# Design review: an antibody Fv against a SnoaL-like domain protein

The target is a SnoaL-like domain protein, with this sequence: MMVKEAENLENQENLELFCNEWLNAWTGNKPKNLIDFYADDTYYRDPANSEGINGCEHLLNYFEKLLKRNPNWKWELIELFPTEKGFNFKWKSTIPIGTEQIIEYGMDIVELEPSNKRKIKRNEVYFDRTQFFSTLKKKM

The site is made mostly of helices and loops, with basic side chains lying next to a hydrophobic patch. The binder is an antibody Fv, whose VH and VL begin as: VH: QVQLQQSGAELMKPGASVKISCKATGYNIIAFIMEWVKQRPGHGLEWIGEIVNYNGALHYNEKFKGKATFTADKSSNTAYMQLSSLTSEDSAVYYCARLYDVLEGIYDYWGQGTSVTVSS VL: DIKMTQSPSSMYASLGERVTITCKASQDINKVLNWFQQKPGKSPKTLIYRASNLADGVPSRFSGSGSGQDYSLTISSLEYEDMGIYYCLQAWVLPDTFGSGTKLEIK

The two are predicted to dock like this:
Amino acid sequence: MMVKEAENLENQENLELFCNEWLNAWTGNKPKNLIDFYADDTYYRDPANSEGINGCEHLLNYFEKLLKRNPNWKWELIELFPTEKGFNFKWKSTIPIGTEQIIEYGMDIVELEPSNKRKIKRNEVYFDRTQFFSTLKKKM
Amino acid sequence: QVQLQQSGAELMKPGASVKISCKATGYNIIAFIMEWVKQRPGHGLEWIGEIVNYNGALHYNEKFKGKATFTADKSSNTAYMQLSSLTSEDSAVYYCARLYDVLEGIYDYWGQGTSVTVSS
Amino acid sequence: DIKMTQSPSSMYASLGERVTITCKASQDINKVLNWFQQKPGKSPKTLIYRASNLADGVPSRFSGSGSGQDYSLTISSLEYEDMGIYYCLQAWVLPDTFGSGTKLEIK
Repeated sequence: MMVKEAENLENQENLELFCNEWLNAWTGNKPKNLIDFYADDTYYRDPANSEGINGCEHLLNYFEKLLKRNPNWKWELIELFPTEKGFNFKWKSTIPIGTEQIIEYGMDIVELEPSNKRKIKRNEVYFDRTQFFSTLKKKM
Repeated sequence: QVQLQQSGAELMKPGASVKISCKATGYNIIAFIMEWVKQRPGHGLEWIGEIVNYNGALHYNEKFKGKATFTADKSSNTAYMQLSSLTSEDSAVYYCARLYDVLEGIYDYWGQGTSVTVSS
Repeated sequence: DIKMTQSPSSMYASLGERVTITCKASQDINKVLNWFQQKPGKSPKTLIYRASNLADGVPSRFSGSGSGQDYSLTISSLEYEDMGIYYCLQAWVLPDTFGSGTKLEIK
């Protein structure tokens, strides 16, 4: 019991460290750094790509366009839940708009490559896109 | 109702510059990306580039670097494109279009177009 | 740059006919393909986004399909108001690129 609890705490901390490193790669228009966190045959989906993107080649194409347009968005780990194959987590996005900011929250499913736990095999992003637009209208 | 109202037709001399406006109503331009498109008879539609209004980033088609310059004015809710060093090849109809959101890649509203004619 | 090859460049069709226009991308564009209609003297109007989704206010006789490199726009029963030029657009990789257009004329 005590050994298992210590292993779970260490696993939690290791996953949080990985997640923070990965989230930092989403900022600054660094798509080649970001894609390095993904397995070659990864699966990715978000609300704009609900049918999913398969493989690093397609995903890199998407990241290049996305990060080029949004280099200054910041992403923070709020809470991480270890799973058998990786983790799920809640994030906070800080979106700079001129001298102001917009704050949004969302969650991801993350599964890691069994043979290399520093590579993401599956990443699914979930958030309410209508809150983003509603928040922008209020800043008007 | 989202509407993009562009400035009127321009008759220009070679070597001059022209500034086309695109005034948005029904939404705040700072929330969206504005796309600019050229339409020349017999040549179809060409993407000129975009301005990411919420952070000021500019992305140009390589063909139009040095030709087109994008700006925006939040207080008037208006986007602008300036074309410099005009030649007869710049004679075209120019459109602004709104990109629906950052993730979708959808042009959902188009301006009515601005005709630029460069005299020879 | 992704080249969009649109076919046919022009066509004649009769009222009530089924019309199909195609676009081929030079590489896989992950269904990030839009279709526009431009009536004479008007600005483009979005018909279809993400290959198969009908834009708000567009008649249900319009539909889109395709994946990978190959996409099509179909008008199930041609109406007189459908005359104009149709363009596809890939928005997967910058620069965004358009097909050369299909001029649809009614007999």

All structures and changes in binding described here are computed, and none has been checked by measurement. Numbering runs sequentially along each chain and follows no antibody scheme. Binder residues are marked VH or VL, and unmarked residues belong to the target.

At the start, VH E35 and VH E50 form salt bridges with R69, VL D96 with K65, and VH D101 and VH E104 with R129. CDR-H1 lies against I97, F133, L136 and M140, while VL W92 rests on I53, H58, N61 and Y62. Each step modifies the current lead, the best design so far, and is judged against it.

## Polar contacts and CDR-H3

The first step, VL K31T in CDR-L1, seems not to matter for predicted binding. The lysine forms a salt bridge with E51, whereas threonine finds no lasting partner. That bridge may be worth little, as is common for ion pairs that compete with water. The starting design remains the current lead.

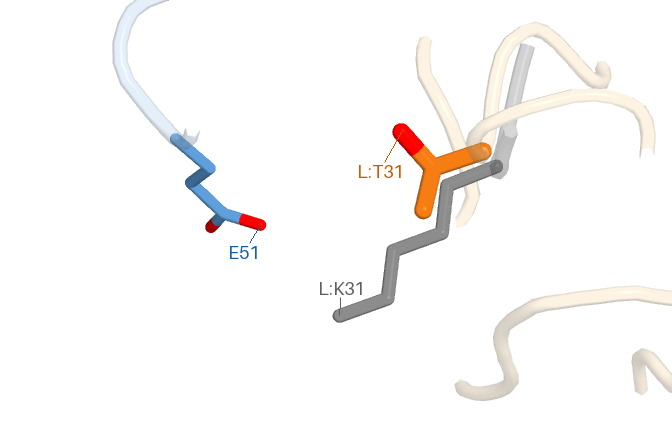
VL K31T beside target E51, with the old side chain in gray, the new one in orange and the target in blue. These views use one predicted model apiece and draw its polar contacts as dashes; the text goes by what most predictions agree on, which may be fewer bonds.

With VH Y54V in CDR-H2 and VL D96N in CDR-L3, the binder's hold is predicted to loosen. Valine still meets I97 but cannot make the tyrosine's hydrogen bond to N70. The neutral asparagine gives up the salt bridge to K65 and only grazes R69. Elsewhere, VH N55 loses its hydrogen bond to the R69 backbone, and VH E104 its bridge to R129. Either substitution could be responsible, and neither is kept.

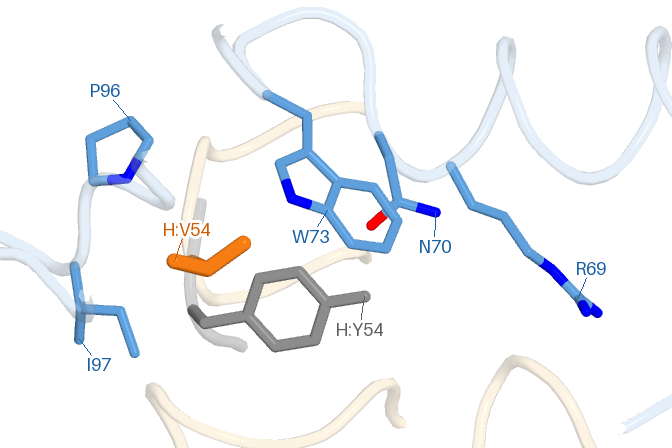
VH Y54V with target R69, N70, W73, P96 and I97.

VH Y100V, in CDR-H3, leaves computed affinity about where it was. Neither side chain has a stable contact with the target in this design, which probably explains the tolerance. The tyrosine stays.

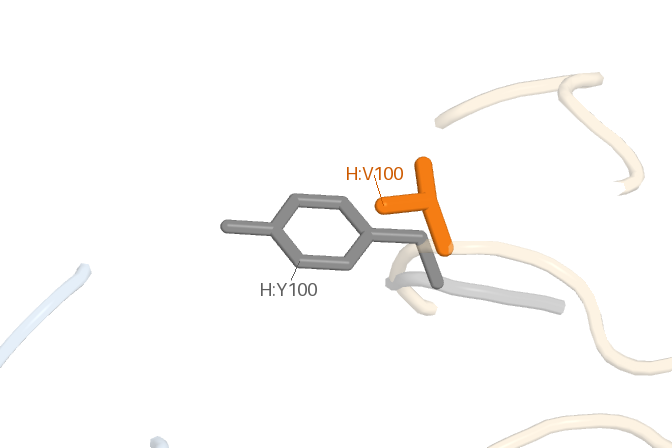
VH Y100V, with no target residue near enough to be drawn.

## Around H58, N70 and W73

By the model's reckoning, VL N30Q in CDR-L1 gives a stronger binder than the current lead. Asparagine only brushes G52 and I53, while glutamine, one methylene longer, lies against H58. The extra reach is a plausible cause, although contacts also shift across the interface: VH I30 and the VH Y54 backbone engage G98, and VH F32 leaves F133. This variant becomes the current lead.

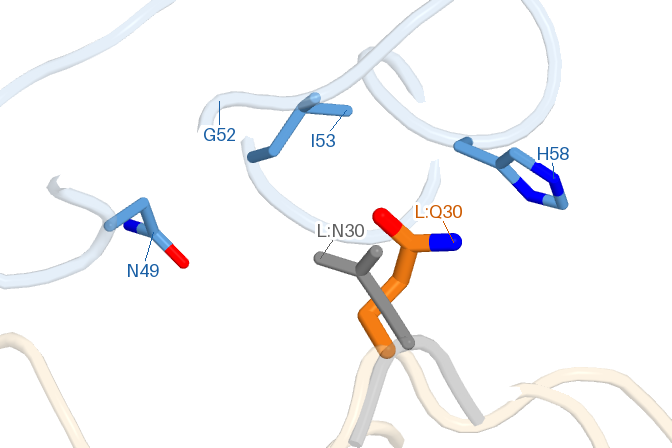
VL N30Q with target N49, G52, I53 and H58.

For VH Y54W together with VH V102F, predicted affinity is improved. Tryptophan preserves the hydrogen bond to N70 and the contact with I97, though the recent G98 contacts disappear. In CDR-H3, the valine of the current lead merely skims R69 and N70, whereas phenylalanine settles among L66, N70, W73, F132 and F133. Filling this largely hydrophobic patch is the likelier source of the gain, but neither substitution is tested alone. Both are carried forward.

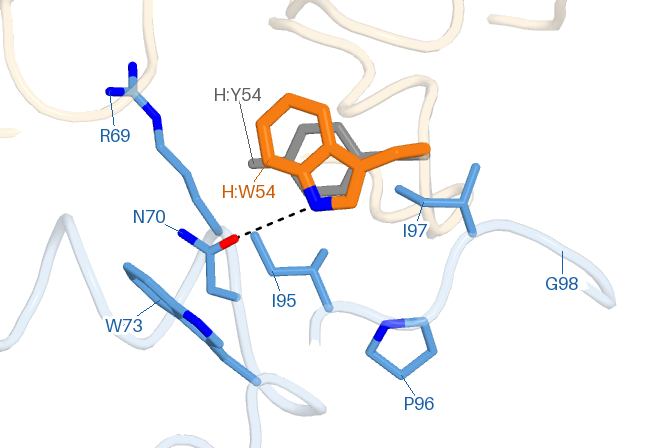
VH Y54W with target R69, N70, W73 and the stretch from I95 to G98.

## The K65 to R69 helix and the CDR-H1 surface

Combining VH E50A in CDR-H2 with VH L99V in CDR-H3 seems to hurt predicted binding badly. In the current lead, the glutamate pairs with R69 and the leucine sits at the edge of that same arginine. The variant cannot be placed reliably on the target, so its contacts are unknown. Loss of the charge pair is a reasonable suspect, and both substitutions are discarded.

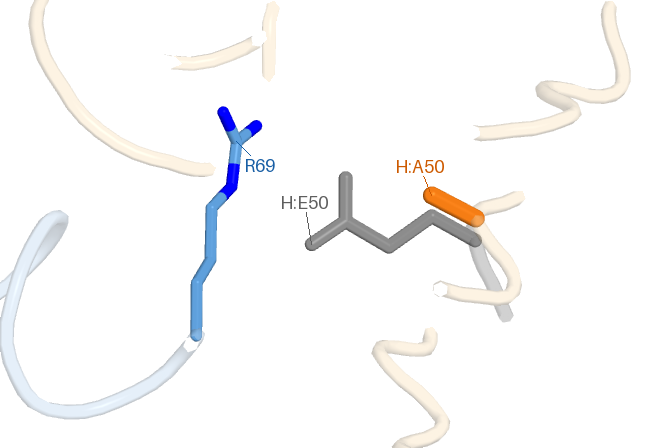
VH E50A with target R69.

Once VH A31Y and VL L94F are present, the hold on the target is expected to tighten. In CDR-H1, alanine reaches only L136, while tyrosine spans I97, L136 and K139 and hydrogen-bonds to E100. In CDR-L3, phenylalanine extends the leucine's contact with K65 to K68 and R69, whose long side chains can lie along a ring. VH Y27 also takes over M140 from VH N28, VH F32 meets L136, and VH Y100 now rests on F133. Both substitutions enter the current lead, with their shares of the gain unresolved.

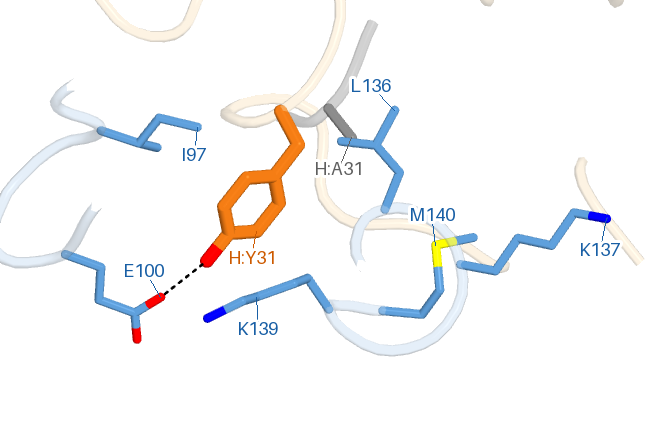
VH A31Y with target I97, E100, L136, K137, K139 and M140.

The modelled effect of VL F94R is to lower affinity. Arginine keeps the contact with K65, loses the ring's packing against K68 and R69, and brings a positive charge close to R69. Repulsion from this basic helix is the likely cost, and new backbone hydrogen bonds from VL W92 to N61 and K65 do not make up for it. Phenylalanine is retained.

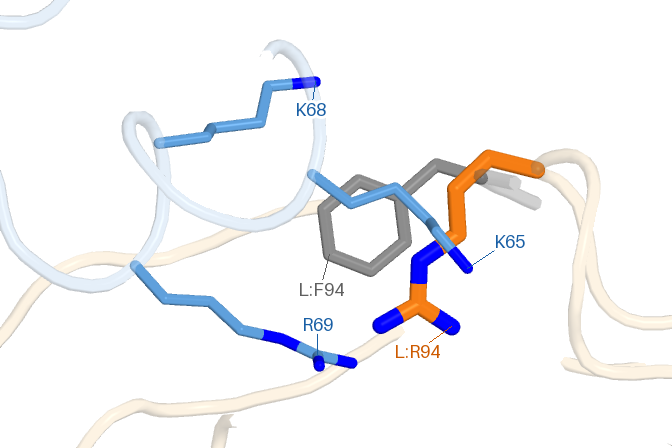
VL F94R with target K65, K68 and R69.

The model rates VH Y27V with VH E50L a far weaker binder than the current lead. The step replaces the ring lying on M140 and an acid paired with R69, and no dependable arrangement of the complex emerges. The resemblance to the VH E50A variant points toward the missing charge, though the valine may contribute. Neither substitution is adopted.

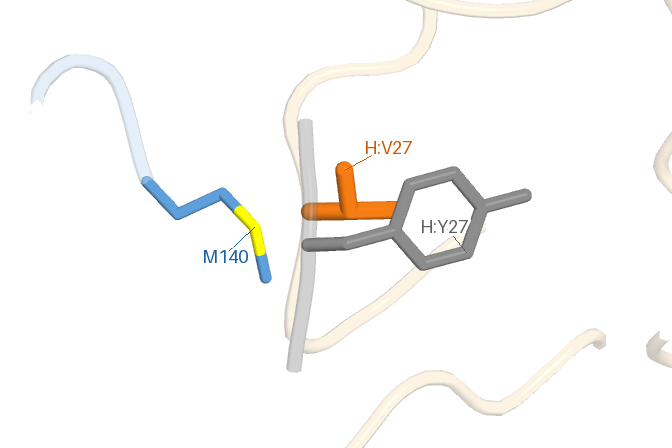
VH Y27V with target M140.

For VH I33D with VH F102I, predicted affinity is severely compromised. VH I33 lies against R69, but aspartate hardly reaches it, and the salt bridge from VH E35 to R69 is lost. Another acid may crowd the negative charges already there. Meanwhile, isoleucine gives up the phenylalanine's packing against L66, N70, W73 and I95, keeping only glancing contact with R69 and N70. Both regions suffer at once, so the loss cannot be apportioned. The current lead stands.

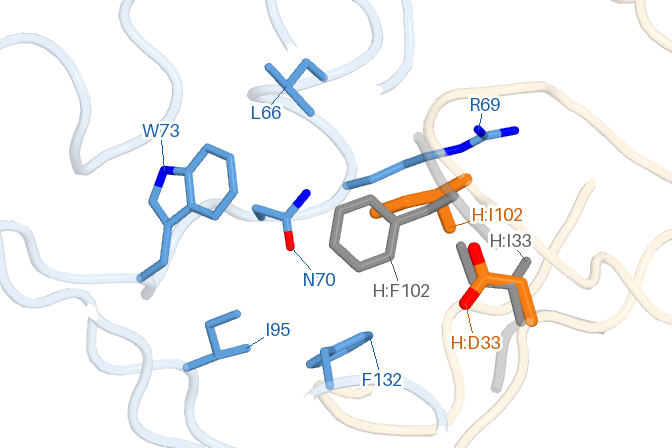
VH F102I and VH I33D with target L66, R69, N70, W73, I95 and F132.

VH Y27F with VL F94L appears to make little difference to computed binding. Phenylalanine covers M140 as tyrosine does, so the hydroxyl looks dispensable. The restored leucine contacts only K65, with no evident penalty. This suggests that VH A31Y supplies most of the earlier joint gain, unless the two present substitutions offset each other. The current lead is unchanged.

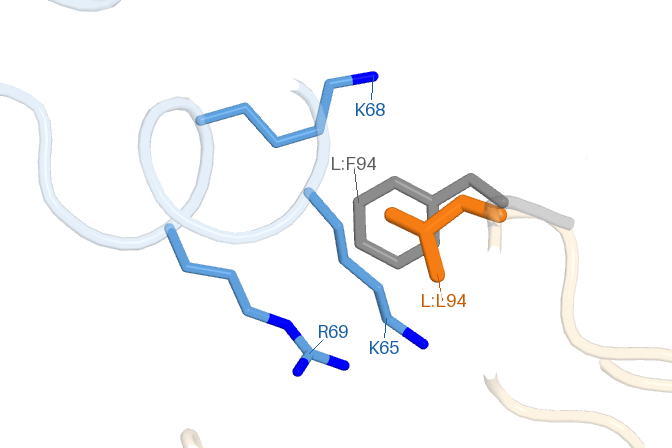
VL F94L with target K65, K68 and R69.

## The F133 to K139 helix and R69

With VH E50G and VH Y100R in place, the predicted hold loosens. Glycine offers R69 no partner, and arginine does not reproduce the tyrosine's contact with F133. VH H59 also loses its packing against R69 and its hydrogen bond to the K68 backbone, so the glutamate may help position its neighbour. The pair is dropped.

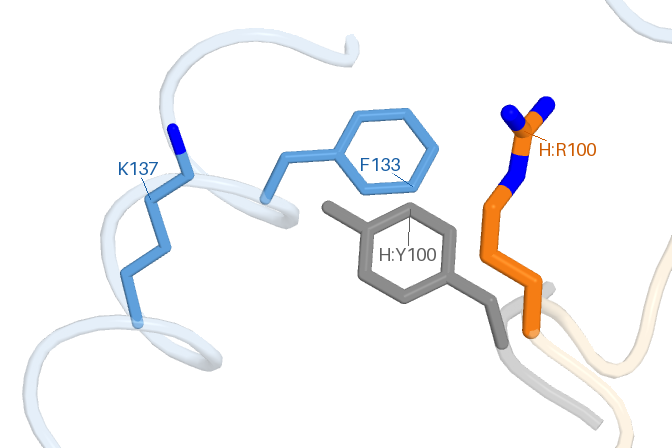
VH Y100R with target F133 and K137.

On its own, VH Y31E lowers computed affinity. Glutamate touches M140 but abandons I97, L136, K139 and the hydrogen bond to E100. The contacts of VH Y27, VH F32 and VH Y100 that appeared alongside the tyrosine also vanish. A charged side chain probably suits this mostly hydrophobic surface poorly, and the ring may also help seat the nearby aromatics. Tyrosine stays.

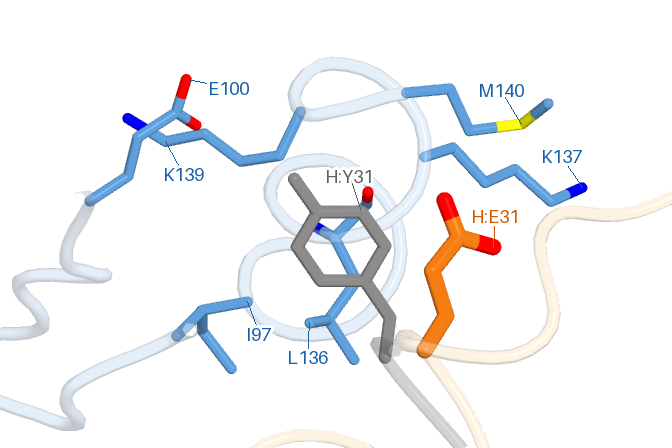
VH Y31E with target I97, E100, L136, K137, K139 and M140.

By the model's estimate, VH E50Y with VH Y100E binds far more weakly than the current lead. The new tyrosine lies against R69 but cannot balance its charge, and the new glutamate scarcely meets F133. VH H59 again loses K68 and R69, and VH F32 leaves L136. Packing seems a poor replacement for the salt bridge, although an acid beside F133 may add to the damage. Neither substitution is kept.

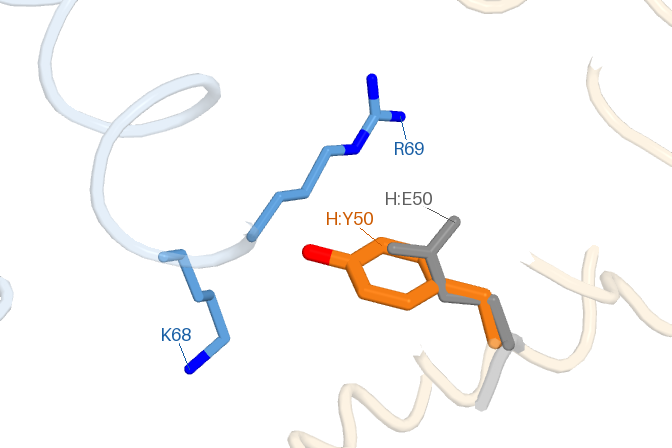
VH E50Y with target K68 and R69.

## The whole interface

The best design carries VH A31Y, VH Y54W, VH V102F, VL N30Q and VL L94F. It is predicted to bind far better than the starting Fv, and its interface is modelled with confidence.

Its sequence is: VH: QVQLQQSGAELMKPGASVKISCKATGYNIIYFIMEWVKQRPGHGLEWIGEIVNWNGALHYNEKFKGKATFTADKSSNTAYMQLSSLTSEDSAVYYCARLYDFLEGIYDYWGQGTSVTVSS VL: DIKMTQSPSSMYASLGERVTITCKASQDIQKVLNWFQQKPGKSPKTLIYRASNLADGVPSRFSGSGSGQDYSLTISSLEYEDMGIYYCLQAWVFPDTFGSGTKLEIK

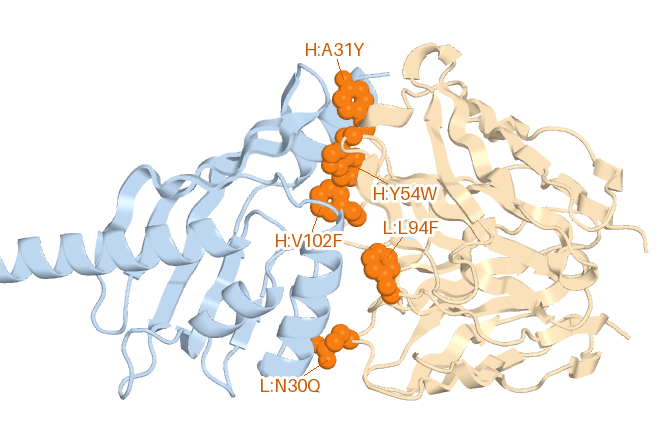
The final complex, with the target in pale blue, the binder in pale orange and the side chains that differ from the start as orange spheres.

The predictions favor a binder that surrounds R69 with acids at VH E35 and VH E50 and a hydrophobic side chain at VH I33. Every variant lacking VH E50 fares worse, though each also carries a second substitution. The best design likewise retains VL D96 against K65, VH D101 and VH E104 against R129, and the broad contact of VL W92, none of which is tested separately.

Around these charges, the predictions favor aromatic packing: VH F102 against L66 and W73, VH Y31 between I97 and L136, and a ring that can hydrogen-bond to N70, such as VH W54. VL Q30 provides the reach to H58. There appears to be more freedom at VL K31, which accepts threonine, and at VH Y27 and VL F94, which together accept phenylalanine and leucine. The predictions argue against a positive charge in place of VL F94, an acid in place of VH Y31 and, less certainly, an acid at VH I33 or smaller aliphatic side chains at VH W54 and VH F102.